# Reviewing a minibinder's interface with RimM

A tryptophan in a C-terminal loop, with two phenylalanines nearby, marked the binding site on the target, ribosome maturation factor RimM from Legionellales.

Target sequence: MNNKTNWVIIGRFGRPHGIKGFVTVHSFTDPADNILRYNDWHVFLNKQWQPLKLLTIEVRSKAIIAQIEGYPKRELVSALTNLDIGVQESQLAALAPGEYYWYQLIGMSVINSKGDLFGKVVEIMPTGSNDVLVVEGEKRHLIPYLPGQFVINVDESQQVITVDWDMNF

Starting 80-residue minibinder: QAELEKRLAMYERPRAQAQKDLASVKARRERLAGYEDDPSLVDPRGKNYAELSKMISLLEELIGFYERVIAAIKAELAAQ

The two are predicted to dock like this:
Amino acid sequence: MNNKTNWVIIGRFGRPHGIKGFVTVHSFTDPADNILRYNDWHVFLNKQWQPLKLLTIEVRSKAIIAQIEGYPKRELVSALTNLDIGVQESQLAALAPGEYYWYQLIGMSVINSKGDLFGKVVEIMPTGSNDVLVVEGEKRHLIPYLPGQFVINVDESQQVITVDWDMNF
Amino acid sequence: QAELEKRLAMYERPRAQAQKDLASVKARRERLAGYEDDPSLVDPRGKNYAELSKMISLLEELIGFYERVIAAIKAELAAQ
Repeated sequence: MNNKTNWVIIGRFGRPHGIKGFVTVHSFTDPADNILRYNDWHVFLNKQWQPLKLLTIEVRSKAIIAQIEGYPKRELVSALTNLDIGVQESQLAALAPGEYYWYQLIGMSVINSKGDLFGKVVEIMPTGSNDVLVVEGEKRHLIPYLPGQFVINVDESQQVITVDWDMNF
Repeated sequence: QAELEKRLAMYERPRAQAQKDLASVKARRERLAGYEDDPSLVDPRGKNYAELSKMISLLEELIGFYERVIAAIKAELAAQ
């Protein structure tokens, strides 16, 4: 049985922090400390994903720093700098019906109930209260991700989002 | 007429919320004043100055869309 590698890049290692093997972690999650919810980090090294064992991870006011087993000293941990941090897609928490991670929505086509094409989701903008789909087609459409209001259906198998949204304003 | 009033209500509440969100994002960006050119310096929610500026521009665009739709609906209601 073939499977494709389904990896979610959740962050990237920065520079060593201090002399005791701590390293900066740049989180790609939003909010940034959601990276702490993943417990099976891997690093992309030598063209493959290699598992990491976190010894310590600390959220500071301006940084996330971590100690990784096998990298006890500054010179060793510097080998991680600029390497991507990933988790297998299967490590993601189960979502309630109708909830999706952002990576699932990017690239989906957006249509209305009449079949008019708005374009594709190229970005998701968090506003604090809700996420906004940035949809690019002939022009840009900004559509709040509000299931049951502006978002009628998300069809993952067809890669289509159906919206109740006014196109020509 | 009832359909138009439903459409109006559908947009008014998100418009009001988007205005609140815009004020919040502007305050977040103000906290990064002085770091406009450093993409590595982020606020507590992981956004740098340029990203917050983009969010502000997009929120203003969205609010503008809401205001145009709302105005058009109100004009149509007044004509009925």

All structures and binding outcomes here were computed, not measured. Each round was compared with the reference, the best design up to that point.

## Round 1: M55H+L62F

In binder helix 2, Met55 rested on target Met125, and Leu62 on target Leu142 and Trp165. Here's what M55H+L62F did to this binder: it sharply lowered predicted affinity. No reliable pose emerged. Histidine may have been too polar or phenylalanine too bulky, but neither was tested alone.

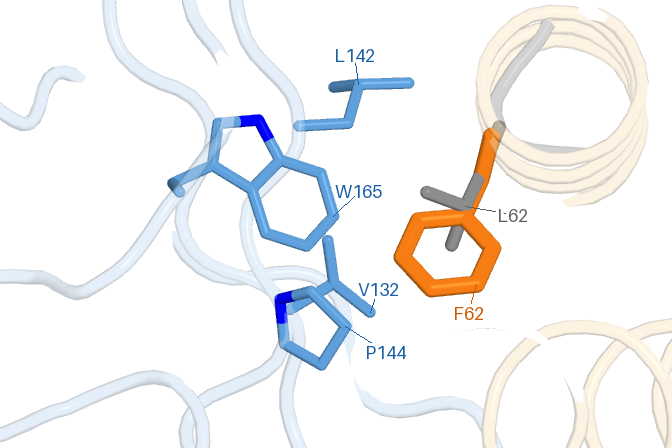
L62F overlaid on the earlier pose near target Val132, Leu142, Pro144 and Trp165, with the old side chain gray, the new one orange and target residues blue. Throughout, dashed lines are the polar contacts of just the one model drawn; the text counts only contacts that most of the models share.

## Round 2: V42K

Val42, in the binder's loop, had no consistent target contact. With V42K, the binder was expected to bind about as tightly, and the reference stood. Lys42 formed a salt bridge with target Glu89 and backbone hydrogen bonds with target Trp7 and Ile9. These added contacts left the flat result unexplained.

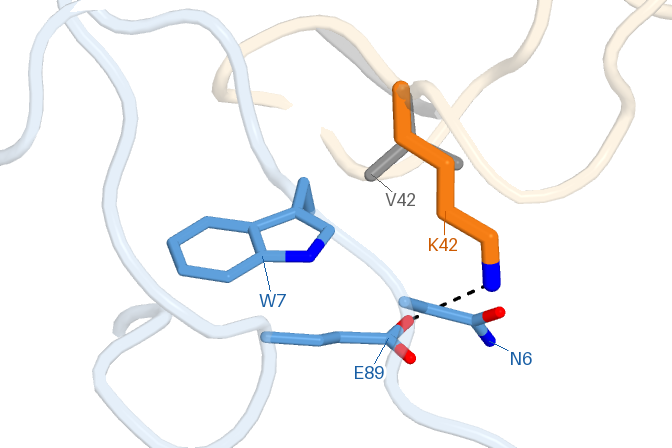
V42K near target Asn6, Trp7 and Glu89, with the old binder overlaid on the new pose.

## Round 3: F65W

Phe65, in binder helix 2, lay against target Trp165, Asp166 and Phe169. Introduced into this binder, F65W was a setback for predicted binding and was dropped. Trp65 kept both aromatic partners and hydrogen-bonded to the Phe169 backbone, but the pose shifted, and binder Arg7 and Tyr11 lost their polar links to Asp166. The larger ring probably forced that movement.

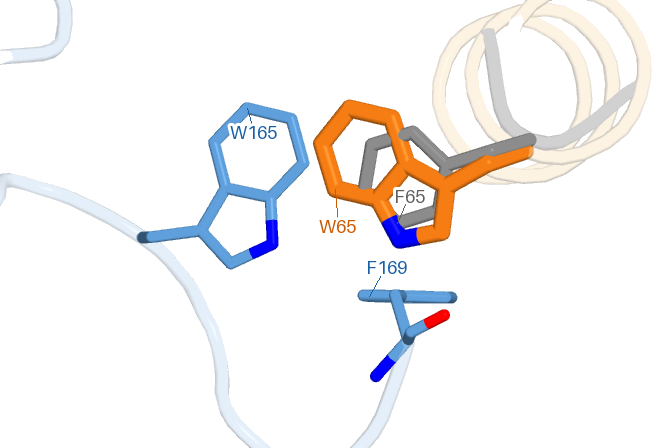
F65W near target Trp165 and Phe169, with the old binder overlaid on the new pose.

## Round 4: Y11H+V69L

Binder Tyr11, in helix 1, touched target Phe150 and Trp165 and hydrogen-bonded to Asp166, while binder Val69, in helix 2, met target Phe169. Y11H+V69L greatly lowered predicted affinity and was discarded. The binder could not be placed with confidence. A smaller, more polar ring at 11 or crowding at 69 could have been responsible.

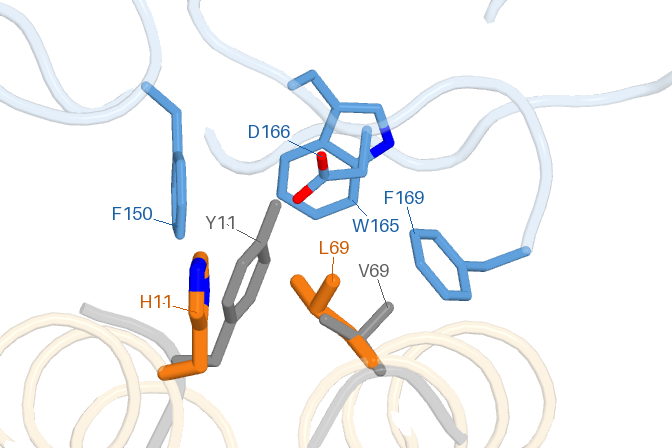
Y11H+V69L overlaid on the earlier pose near target Phe150, Trp165, Asp166 and Phe169.

## Round 5: R7A

Arg7, in binder helix 1, formed salt bridges with target Asp164 and Asp166. With R7A, the binder was expected to bind less tightly, so arginine stayed. Alanine made no lasting contact, the pose moved, and binder Leu62 came away from target Trp165. The positive charge probably anchored this end of the helix to the acidic pair.

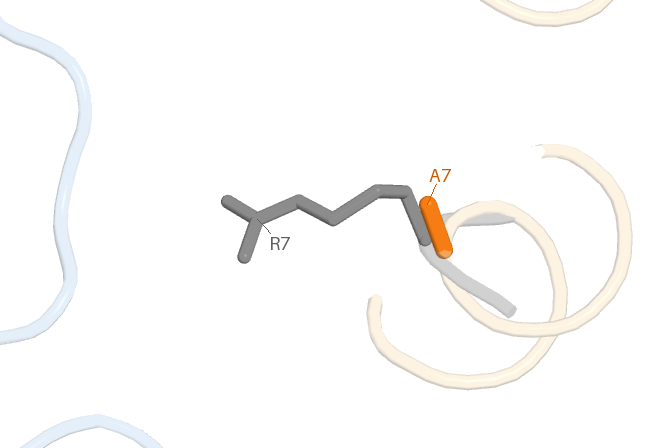
R7A with the old binder overlaid on the new pose and no target residue close enough to draw.

## Round 6: V42K+A72Y

Binder Val42 lacked a regular partner, while Ala72, in helix 2, touched target Phe169. Introduced together, V42K+A72Y improved predicted binding and became the reference. Lys42 again engaged target Trp7, Ile9 and Glu89, and Tyr72 lay against Phe169. Since V42K alone had been neutral, the gain probably came from tyrosine's broader packing surface, either by itself or together with the loop contacts.

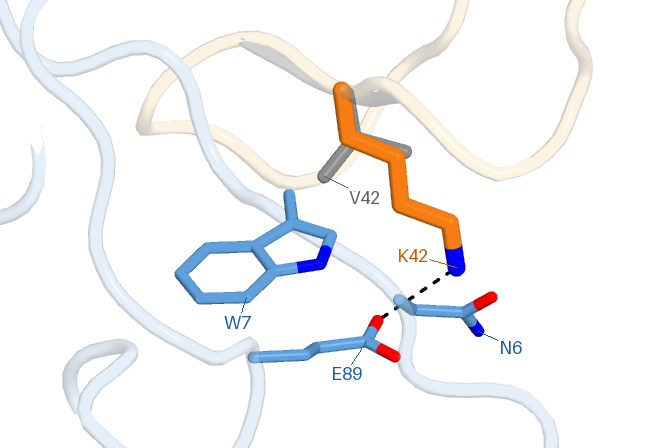
V42K near target Asn6, Trp7 and Glu89, with the old binder overlaid on the double mutant's pose.

## Round 7: L58Y

Leu58, in binder helix 2, sat against Met125, Arg140 and Leu142 on the target's strands. Here's what L58Y did: it raised predicted affinity, and it was carried forward. Tyr58 kept those partners and reached target Val134, suggesting that the ring covered this largely nonpolar surface more fully. That apparently outweighed binder Tyr11 losing touch with target Trp165 and Asp166.

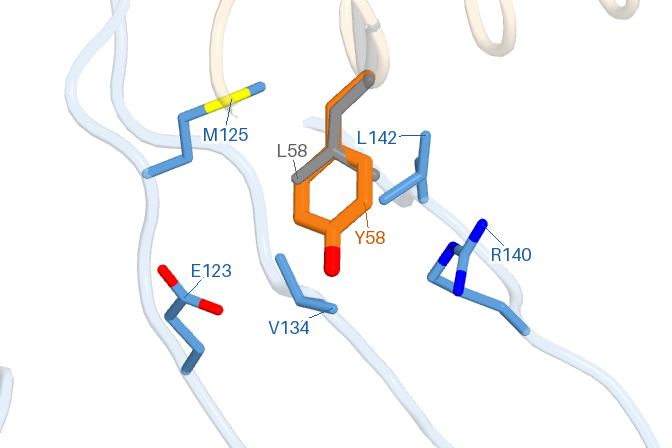
L58Y among target Glu123, Met125, Val134, Arg140 and Leu142.

## Round 8: L62E

Binder Leu62 now nestled among target Leu142, Pro144 and Trp165. With L62E, the binder was expected to bind far less tightly, so leucine remained. No dependable pose was found, probably because this hydrophobic pocket offered nothing to compensate for burying a carboxylate.

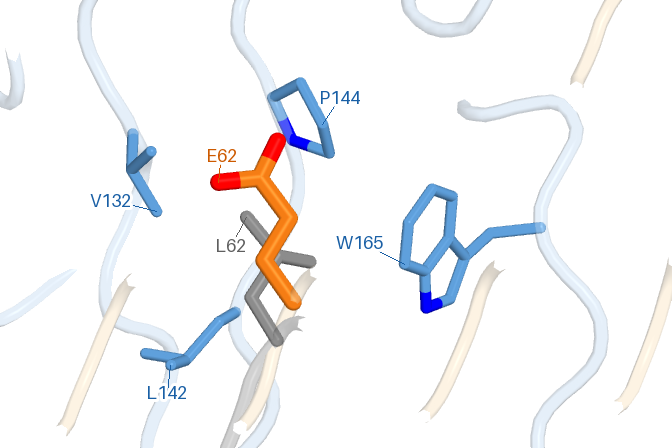
L62E among target Val132, Leu142, Pro144 and Trp165.

## Round 9: D21Y+S40V

Asp21, in binder helix 1, hydrogen-bonded to target Thr127 and Ser129. Ser40, in the binder's loop, touched target Asn6 and paired with the backbone of Trp7. Introduced into this binder, D21Y+S40V was a large setback for predicted binding and was rejected. Tyr21 lay over target Pro126, Thr127 and Gly128 without the old hydrogen bonds, and Val40 kept only Asn6. Lost hydrogen bonding at either site could have explained the decline.

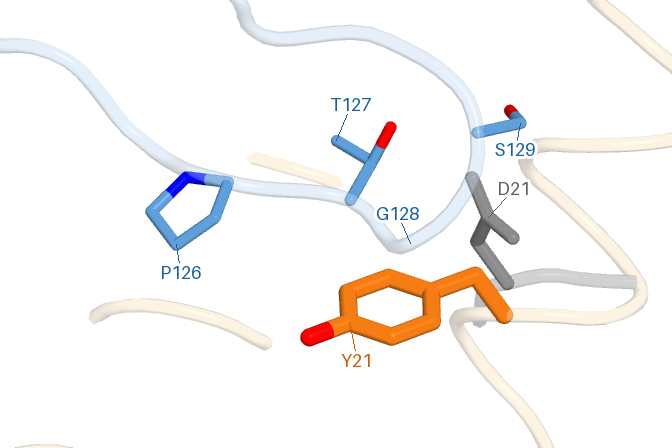
D21Y beside target Pro126, Thr127, Gly128 and Ser129.

## Round 10: S40H+K42L

Binder Ser40 and Lys42 both touched target Asn6 and bonded to the Trp7 backbone, with Lys42 also engaging target Ile9 and Glu89. S40H+K42L left predicted affinity about unchanged and was not adopted. His40 added hydrogen bonds to target Asn3 and Asn6, while Leu42 lost the Glu89 salt bridge but reached target Val8. The backbone pairing survived and may have mattered more than the side chains, although opposing effects could have cancelled.

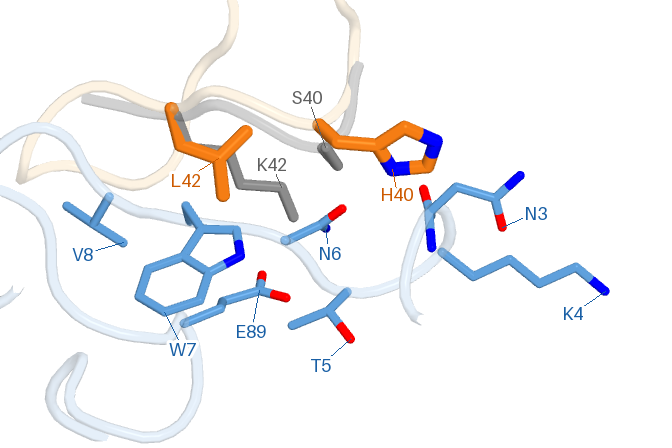
S40H+K42L beside target Asn3 through Val8 and Glu89.

## Round 11: R68M

Arg68, in binder helix 2, leaned on target Phe169 and hydrogen-bonded to its backbone. With R68M, the binder was expected to bind less tightly, and the reference held. Met68 found no stable partner. The end of the target chain apparently favored a positively charged hydrogen-bond donor, which methionine could not replace.

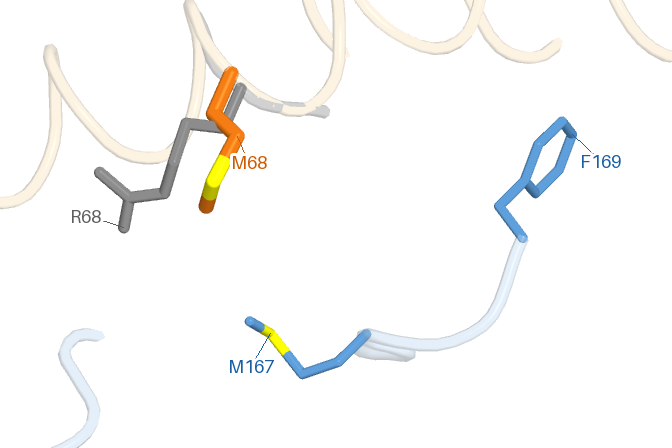
R68M near target Met167 and Phe169.

## Round 12: V25A

Val25, in binder helix 1, only grazed target Thr127. Introduced into this binder, V25A was a setback for modelled binding and was left out. Ala25 had no persistent target contact. So small a change at the interface hardly explained the result, though valine may have supported the binder's own packing.

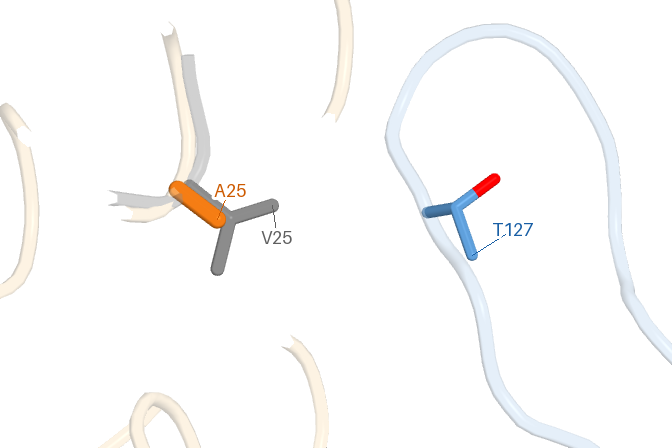
V25A near target Thr127.

## Round 13: L41F

Leu41, in the binder's loop, rested on target Trp7 and Trp49. Here's what L41F did: it kept predicted affinity about the same, so leucine was retained. Phe41 stayed on Trp49 and exchanged Trp7 for target Ile9 and Phe44, apparently an even trade of hydrophobic contacts.

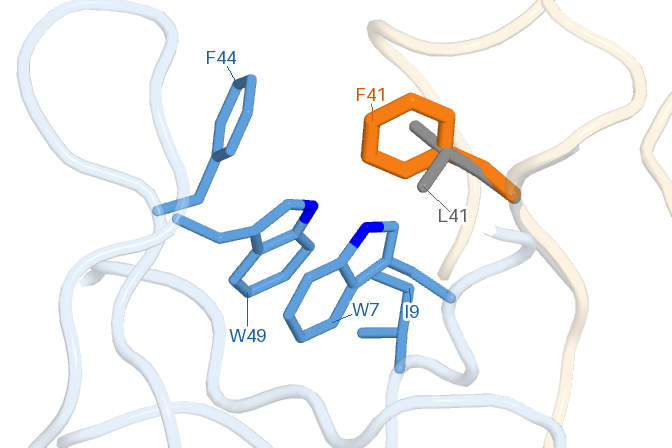
L41F among target Trp7, Ile9, Phe44 and Trp49.

## Round 14: P44I+L62R

Pro44, in the binder's loop, touched target Phe28 and Thr29, while binder Leu62 sat among target Leu142, Pro144 and Trp165. With P44I+L62R, the binder was expected to bind far less tightly, and neither mutation was kept. No trustworthy pose resulted. Given L62E, a buried charge at 62 was the likelier cause, but losing proline's rigidity could also have contributed.

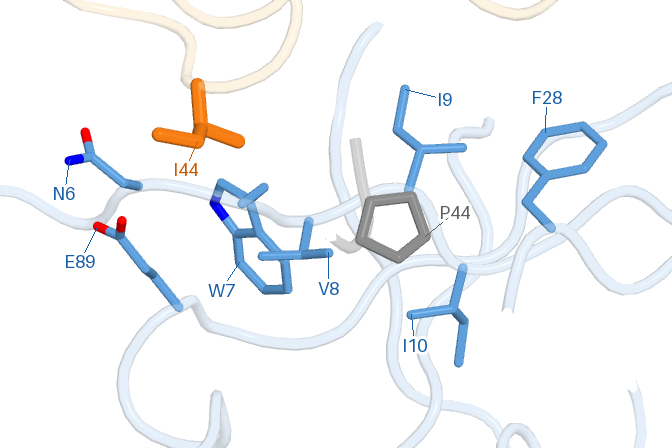
P44I overlaid on the earlier pose near target Asn6 through Ile10, Phe28 and Glu89.

## Round 15: Y66M

Tyr66, in binder helix 2, contacted target Phe150 and Trp165. Introduced into this binder, Y66M was an improvement for predicted binding and joined the reference. Met66 touched only Trp165, but binder Tyr11 regained its packing on that tryptophan and hydrogen-bonded to both the side chain and backbone of target Asp166. The slimmer, flexible methionine probably gave Tyr11 room to settle.

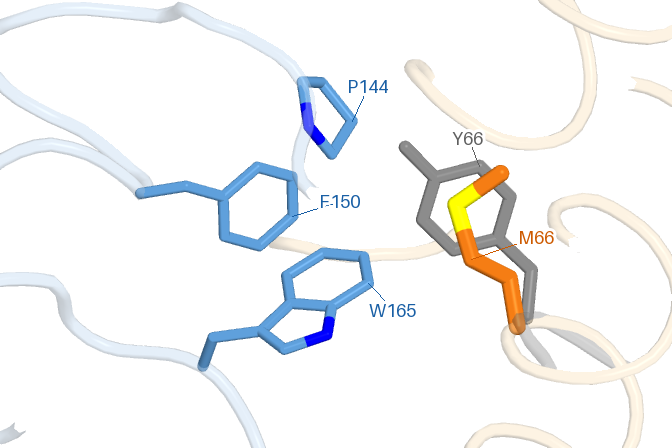
Y66M near target Pro144, Phe150 and Trp165.

## The resulting design: V42K+L58Y+Y66M+A72Y

The best design carried these four mutations, had a confidently modelled interface and was predicted to bind far better than the start.

Final sequence: QAELEKRLAMYERPRAQAQKDLASVKARRERLAGYEDDPSLKDPRGKNYAELSKMISYLEELIGFMERVIAYIKAELAAQ

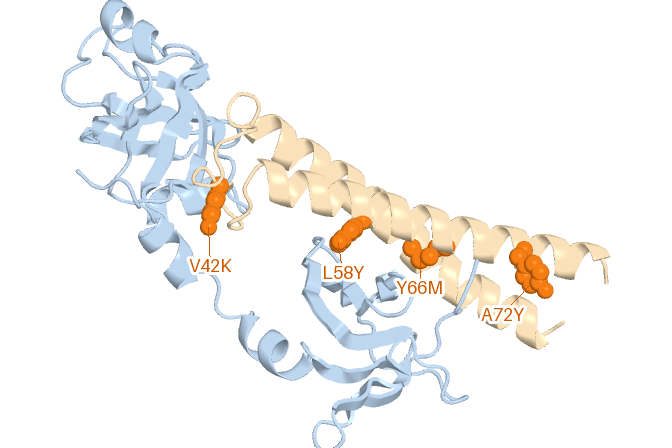
The final complex, with the target pale blue, the binder pale orange and side chains that differ from the start as orange spheres.

## What RimM wanted from a binder

The predictions favored closely fitted hydrophobic packing around target Trp165, Phe150 and Phe169, supplied by binder Tyr11, Leu62, Phe65, Met66, Val69 and Tyr72. An aromatic ring suited binder position 58, over target Met125 and Val134, and probably position 72. Next to Trp165, less bulk did better: methionine beat tyrosine at 66, and phenylalanine beat tryptophan at 65.

They also favored polar anchors around that core: binder Arg7 for target Asp164 and Asp166, binder Arg68 for the target's Phe169 backbone, and possibly binder Asp21 for target Thr127 and Ser129. Valine was preferred to alanine at binder position 25. The binder's loop tolerated several changes at positions 40 to 42, where backbone pairing with target Trp7 and Ile9 looked worth preserving.

The predictions argued against removing either arginine and, most strongly, against a charge at binder position 62. Every variant that replaced Leu62 lost a reliable pose, although only glutamate was tested alone.